Designing a nanobody against the sulfur relay protein TusB/DsrH

The target is TusB/DsrH from Alcanivoracaceae: MSTLHLVAFSPSRTDLLAQVAACLGENDEVVLLEAGVFIAGNAAACATFTGTRCYVLQDETVLAADGMAAIDWATLIALTESHPRCLSWWP

The starting nanobody, numbered sequentially along its chain, is: QVQLVESGGGLVQAGGSLRLSCAASGYDDDRLIVGWFRQAPGKEREGVAAMLAGGRRTLYADSVKGRFTISRDKGKNTVYLQMDSLKPEDTATYYCAAVSAGYLGISTTQWGQGTQVTVSS

Predicted structure:
């Protein structure tokens, strides 16, 4: 079973990063959104997702890091529909 | 369970305005990412606008930037799409979609039934 994780907290929340890391399965995927987009620019926080396919919900203020695809609203919804389970992580 | 009900569609002349509403019944404490899609006959579904939880960020398709505005009523479960300077190309069925965080952080995606917008030249 693959889970899509919607990560909406800033990289300063190392407590929440640890919780996500504990829940990541081998075939899980991550979407960074809200304050979570800043994880893409933070090397220590980004290391949490090494080996995990990550996407960044595109907005004008954030460019995707290397190895992360920027996605739009339509792609976000398509991802939520293609995963049997979605979990969201908020501050 | 969140249920979405769209309203406000109709027939309008080009250059006119219309406001769509999306009422999210059954939502109390969930975080909500809400947006609009549209689909015209013979075309693929297109993302139009989205509002992220907290209202700090909005996303717009290039084709509607500067003409459409997504907003929400504070403390209400209602999201609006204000459509100004409408063009015949905006004719479509408009759908509301939401991703909510439910019990234990489990998220679900919900779709409304759609409301027709027709822009006459």

All structures and binding effects here are model predictions, and experiments might show something different.

Are the binder changes V34->M in CDR1 and A101->Q in CDR3 harmful or helpful? Prediction: helpful, apparently. Position 34 only grazes target W73 with either side chain. A101 scarcely reaches target S88 and W90, whereas the longer glutamine rests against S88. That added reach may explain the gain, though the changes are not tested separately. Both carry forward, making this mutant the parent, the best design so far.

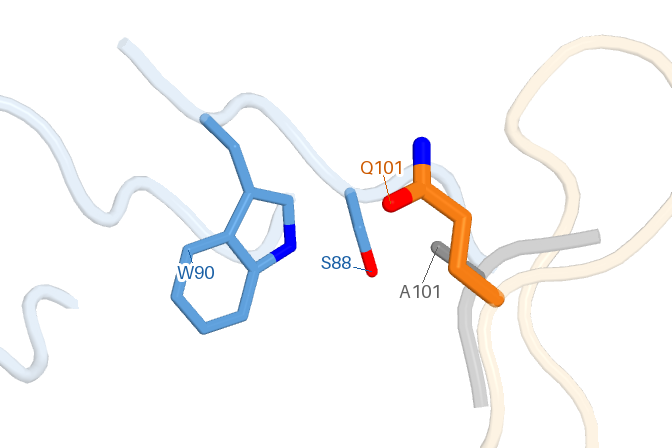
A101->Q near target S88 and W90, with the old side chain gray, the new one orange and target residues blue. Each close-up shows one of several predicted models, with close polar atoms joined by dashes; some don't hold up in repeat predictions, and the text doesn't count them.

Do L32->I in CDR1 and G54->L in CDR2 raise, lower or preserve binding? Prediction: they raise it. Position 32 has no lasting target contact before or after. G54 had none either, but L54 lies against target E34, W90 and P91 and hydrogen-bonds to E34 through its backbone. Covering the tryptophan and proline with a nonpolar side chain plausibly outweighs the loss of binder Q101's packing against target S88. This becomes the parent.

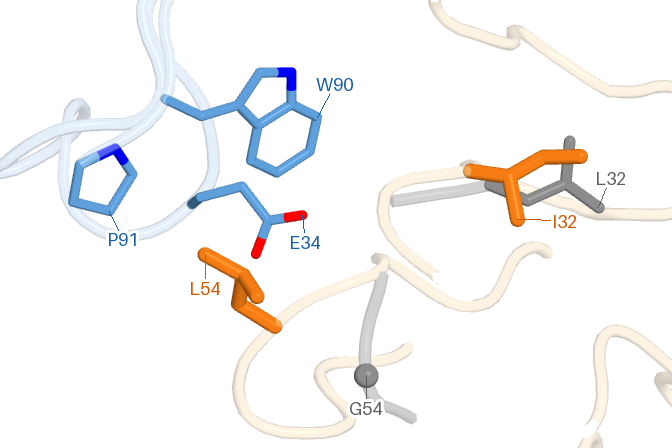
G54->L and L32->I with target E34, W90 and P91.

True or false: would R31->K and G35->S in CDR1, with L52->R in CDR2, boost affinity? Prediction: false; affinity falls sharply. The binder adopts a different pose. Position 31 leaves target W90, and position 35 skims target V62 instead of W73. R52 trades leucine's packing against target E34 and L57 for a salt bridge to E60, which apparently cannot make up for the original fit. The parent stays.

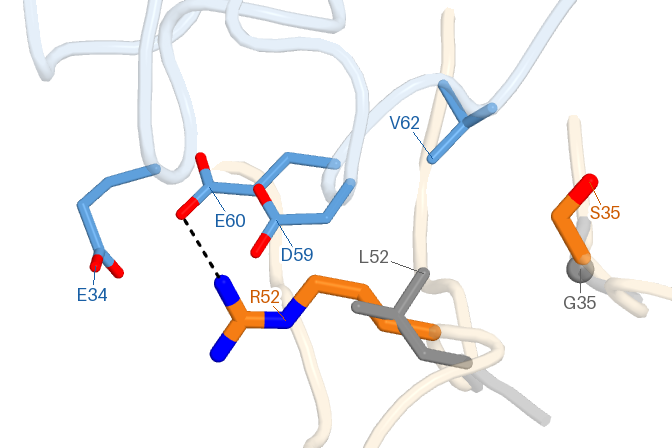
L52->R and G35->S with target E34, D59, E60 and V62, the parent laid onto the mutant's pose.

Would you keep or drop a mutant with L59->Q in CDR2 and L104->E and G105->S in CDR3? Prediction: drop it; binding suffers. Q59 hydrogen-bonds to the backbone of target Q58 and W73 but gives up leucine's nonpolar contact with target L57. Binder L52 and L54 also lose their packing against target E34. Position 104 stays marginal, and S105 keeps the backbone bond to target S88, so the visible losses lie in CDR2.

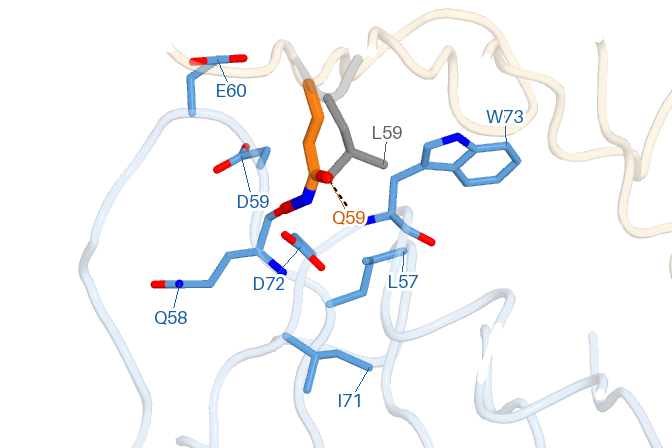
L59->Q among target L57, Q58, D59, D72 and W73.

Would I33->L in CDR1, with A97->S and G105->L in CDR3, be preferred over the parent? Prediction: no, the parent binds far better. In the parent, I33 and A97 both touch target W73, and G105 pairs backbone to backbone with target S88. The mutant cannot be placed reliably, so its contacts cannot show which change is responsible.

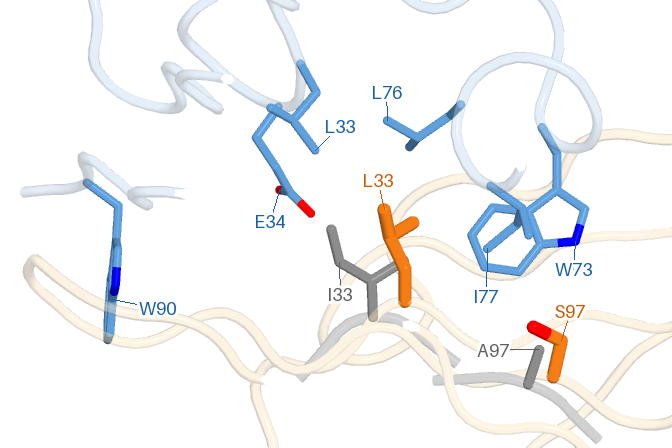
I33->L and A97->S with target L33, W73, L76 and I77.

How do G105->Y and T109->Y, both in CDR3, change affinity? Prediction: they probably lower it greatly. No trustworthy binding arrangement emerges. The parent's G105 bonds to the backbone of target S88, while T109 touches target I77 and hydrogen-bonds to T80. Aromatic rings may be hard to accommodate where the loop runs so close to the target.

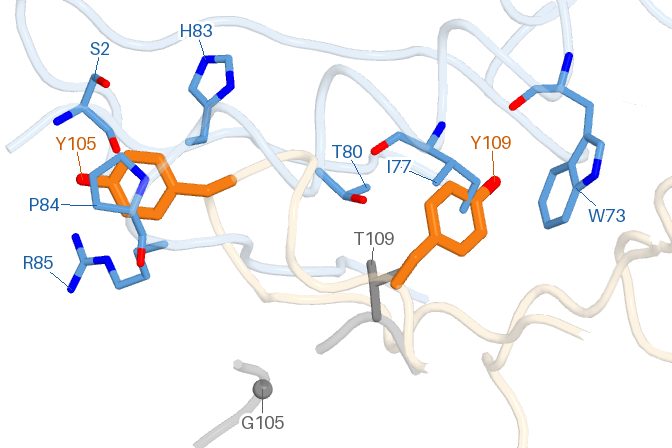
T109->Y and G105->Y laid onto the parent's pose, with target I77, T80, H83 and R85.

Are R31->I in CDR1, G55->S in CDR2 and S107->A in CDR3 harmful or helpful? Prediction: helpful, apparently. Where G55 made no stable contact, serine hydrogen-bonds to target E34 through both backbone and hydroxyl, good partners for a carboxylate. I31 largely releases target W90, but binder I32 now meets it. A107 loses a hydrogen bond to target S88 while keeping its backbone pairing with C86. The bonds to E34 are a plausible source of the gain, and all three changes enter the parent.

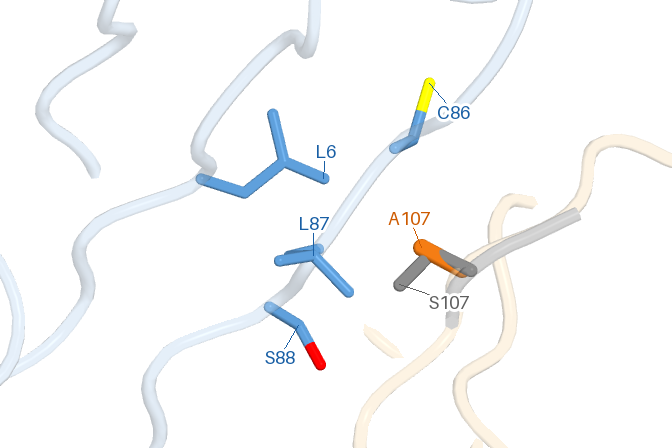
S107->A beside target L6, C86, L87 and S88.

Do A53->I and S55->N, both in CDR2, raise, lower or preserve binding? Prediction: they lower it. N55 retains serine's bonds to target E34 and adds some packing. However, I53 loses alanine's backbone bond to E34, and binder R57 loses its bond to that residue's backbone. A bulky, branched side chain at 53 may distort this turn. The parent stays.

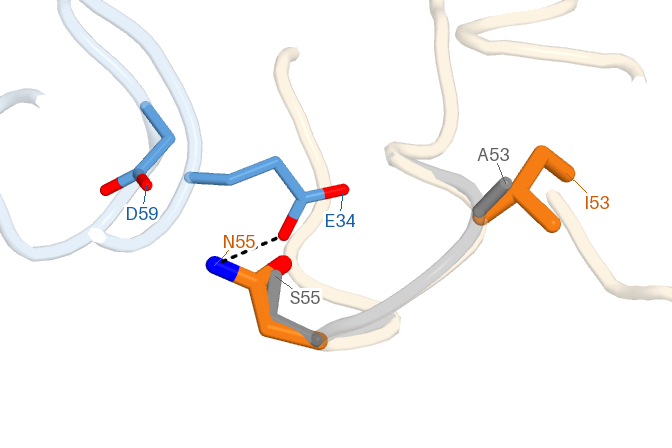
S55->N and A53->I near target E34 and D59.

True or false: would I33->L in CDR1 and Q101->I in CDR3 boost affinity? Prediction: false; affinity goes down. L33 touches target W73 and L76 just as isoleucine does. I101 still meets target S88 but cannot hydrogen-bond to it, and it loses the contact with W90 that glutamine makes in this parent. Binder L52 and R57 shed contacts too, so the cost may be spread across the loops. Neither change is kept.

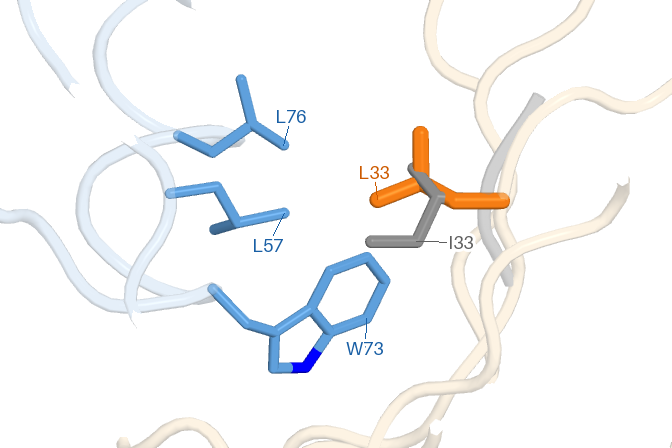
I33->L beside target L57, W73 and L76.

Would you keep or drop a mutant with G35->R in CDR1 and G105->L in CDR3? Prediction: drop it; binding suffers badly. Its placement on the target is uncertain. G35 sits at the edge of target W73, where a long, charged arginine may not fit. Leucine at 105, the position that bonds to target S88, has also accompanied a large loss before, so either change could matter.

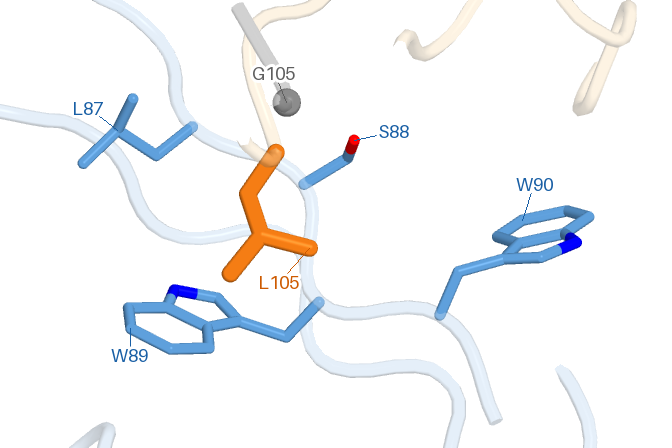
G105->L laid onto the parent's pose, with target L87, S88, W89 and W90.

Would A50->T in CDR2, with G105->S and T109->S in CDR3, be preferred over the parent? Prediction: no, the parent binds better. T50 still touches target W73, but neighboring binder A49 loses its backbone bond there. S105 preserves the bonds to target S88. Lacking threonine's methyl group, S109 only brushes target I77 and no longer hydrogen-bonds to T80, suggesting a looser hold on that helix.

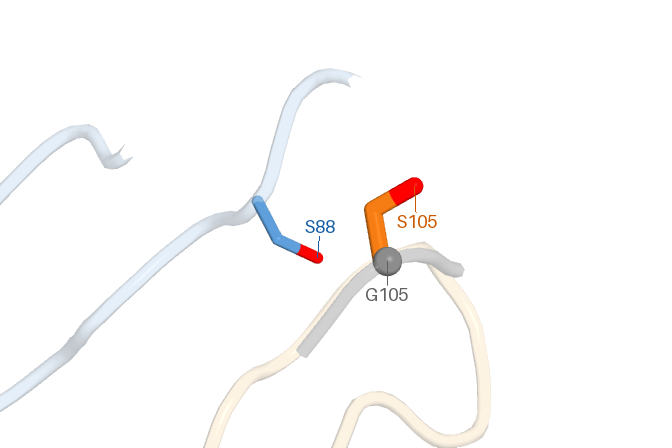
G105->S beside target S88.

How do G35->N in CDR1, with R57->K and L59->R in CDR2, change affinity? Prediction: they probably lower it. K57 keeps the salt bridge to target D59 but loses arginine's hydrogen bonds to E34 and T61. R59 leaves target L57 and forms salt bridges with D59 and E60. N35 presses against target W73 and I77, perhaps crowding them, since binder I33, W36 and A49 all lose contacts with W73. The parent stays.

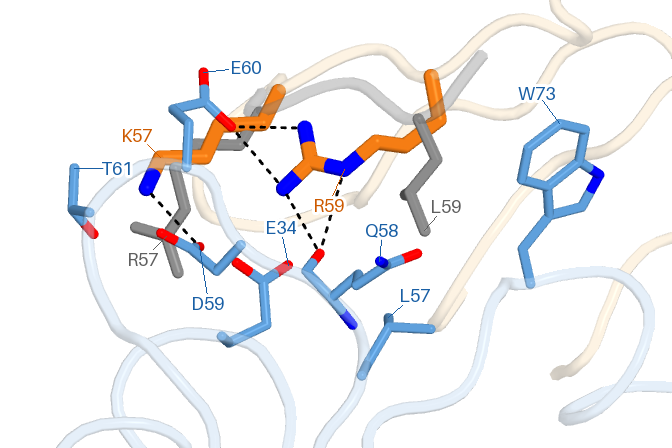
L59->R and R57->K with target E34, L57, D59, E60, T61 and W73.

Are A50->G, L54->I and S55->H, all in CDR2, harmful or helpful? Prediction: harmful, apparently. Without alanine's methyl group, G50 hardly reaches target W73. I54 stays on target E34 but misses W90 and P91, and H55 still bonds to E34, though no longer through its backbone. Each change gives something up, and none is kept.

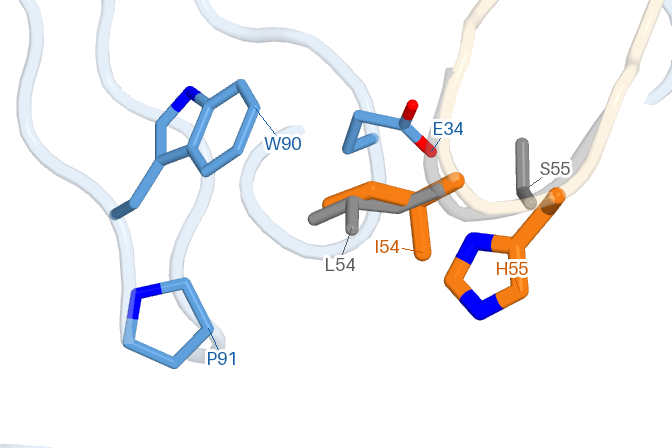
L54->I and S55->H near target E34, W90 and P91.

Do A53->S and L59->I, both in CDR2, raise, lower or preserve binding? Prediction: they roughly preserve it. Serine is small like alanine and keeps the backbone bond to target E34. I59 remains against target L57 and D59, exchanging Q58 for W73. Similar size and chemistry seem to be tolerated here, but with no clear gain the parent stays.

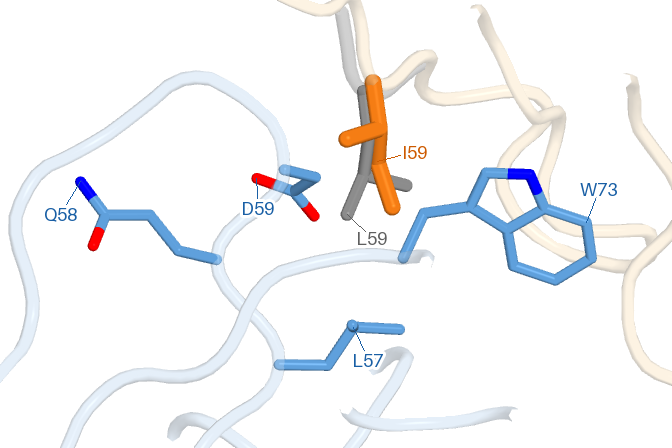
L59->I among target L57, Q58, D59 and W73.

True or false: would L54->E and T58->P in CDR2, with Q101->A in CDR3, boost affinity? Prediction: false; affinity stays about level. E54 keeps its contacts with target E34 but leaves W90 and P91. P58 loses threonine's hydrogen bonds to target E60, and A101 withdraws from target S88 and W90. The contacts do not explain why these losses cost so little. The parent stays.

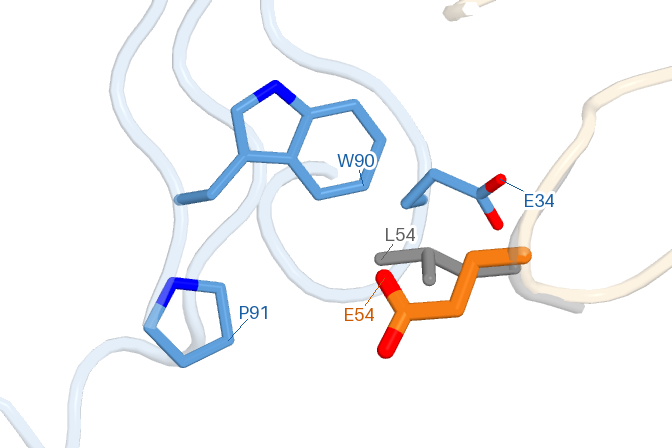
L54->E near target E34, W90 and P91.

Would you keep or drop a mutant with I33->L in CDR1 and L52->F in CDR2? Prediction: drop it; binding suffers severely. L33 again keeps target W73 and L76. F52 stays against target E34 but shifts from target L33 and D59 to L57, while binder R57 and T58 lose their bonds to target E34 and E60. The ring may be pushing CDR2 out of place.

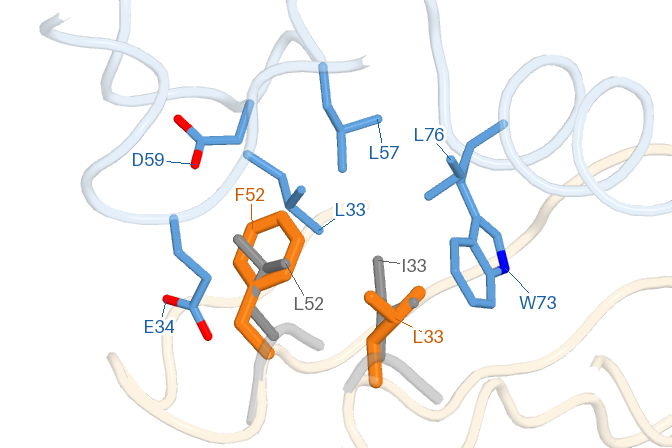
L52->F and I33->L with target L33, E34, L57, D59, W73 and L76.

Would I33->F in CDR1, L54->D in CDR2 and V99->Q in CDR3 be preferred over the parent? Prediction: no, the parent binds much better. The mutant has no dependable position on the target. Phenylalanine may overfill isoleucine's place against target W73 and L76, and glutamine puts a polar group near the nonpolar target L6 and I77. D54 brings a negative charge near target E34, although E54 was tolerated in another combination.

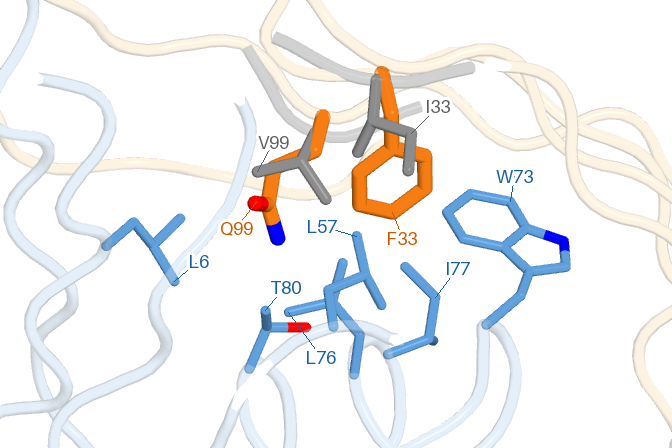
V99->Q and I33->F laid onto the parent's pose, with target L6, W73, L76, I77 and T80.

How do L52->W and A53->V in CDR2, with L104->Q in CDR3, change affinity? Prediction: they probably lower it substantially. Like phenylalanine, W52 leaves target L33 and D59 for L57. Like isoleucine, V53 loses the backbone bond to target E34. Binder L54 also slips off target E34 and P91, while position 104 still just skims target L87. Crowding in CDR2 is the likely explanation, and the parent stays.

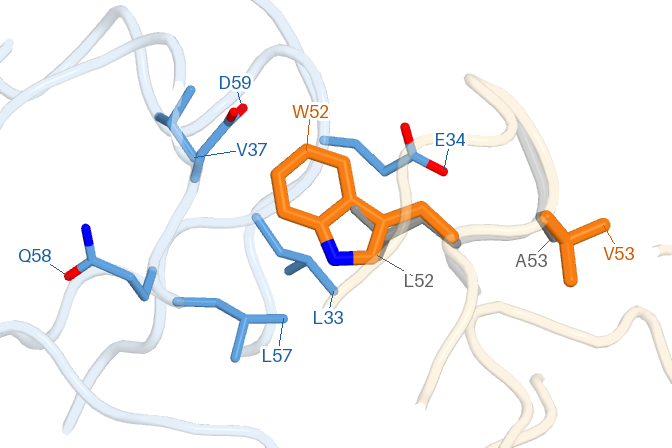
L52->W and A53->V with target L33, E34, L57 and D59.

Are V99->I, G105->K and T109->I, all in CDR3, harmful or helpful? Prediction: neither, apparently. I99 reaches target L76, I77 and T80 more fully than valine does. I109 trades the hydrogen bond to target T80 for broader packing, and binder W111 loses its bond to target E81. K105 keeps the backbone bonds to target S88 and touches W89, so glycine is not strictly required there. Gains and losses seem to balance, and the parent stays.

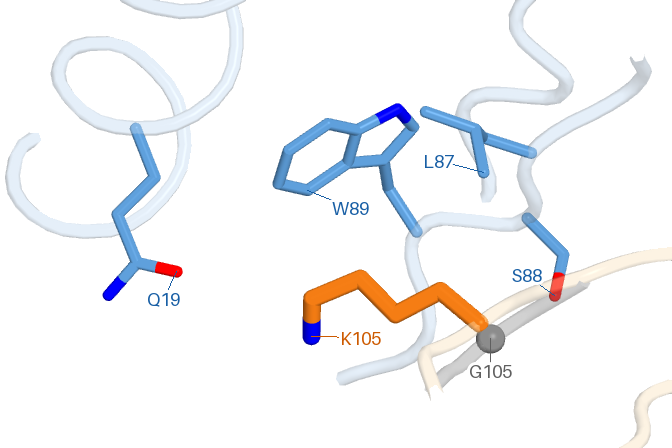
G105->K with target Q19, L87, S88 and W89.

The best design overall carries R31->I, L32->I, V34->M, G54->L, G55->S, A101->Q and S107->A. It has a confidently modelled interface and is predicted to bind far better than the starting nanobody.

Its sequence is: QVQLVESGGGLVQAGGSLRLSCAASGYDDDIIIMGWFRQAPGKEREGVAAMLALSRRTLYADSVKGRFTISRDKGKNTVYLQMDSLKPEDTATYYCAAVSQGYLGIATTQWGQGTQVTVSS

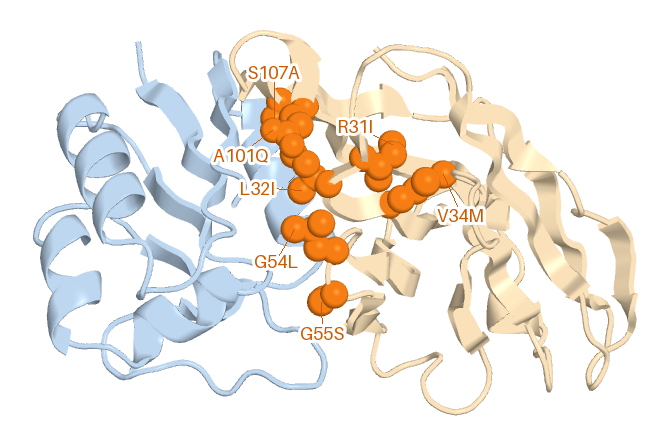
The final complex, with the target pale blue, the binder pale orange and side chains that differ from the start as orange spheres.

The predictions favor a close, nonpolar fit around target W73, A74, L76 and I77, supplied by binder I33, F37, A50, A97 and W111, with binder R45 forming a salt bridge to target E81 alongside. Isoleucine at 33, glycine at 35 and alanine at 50 are the safest choices, since every mutant replacing them fares worse, though always with other changes present.

Around target E34 and D59, the predictions favor leucine at binder 52, a small residue at 53, serine at 55, arginine at 57 and leucine or isoleucine at 59. Leucine at 54 and glutamine at 101 add contacts near target W90, but appear less essential. In CDR3, the models favor backbone pairing from 105 and 107 to target S88 and C86, and threonine or isoleucine at 109 against target I77 and T80.

The predictions argue against aromatic or arginine side chains at 52, branched ones at 53, leucine or tyrosine at 105, and new salt bridges gained at the expense of existing packing.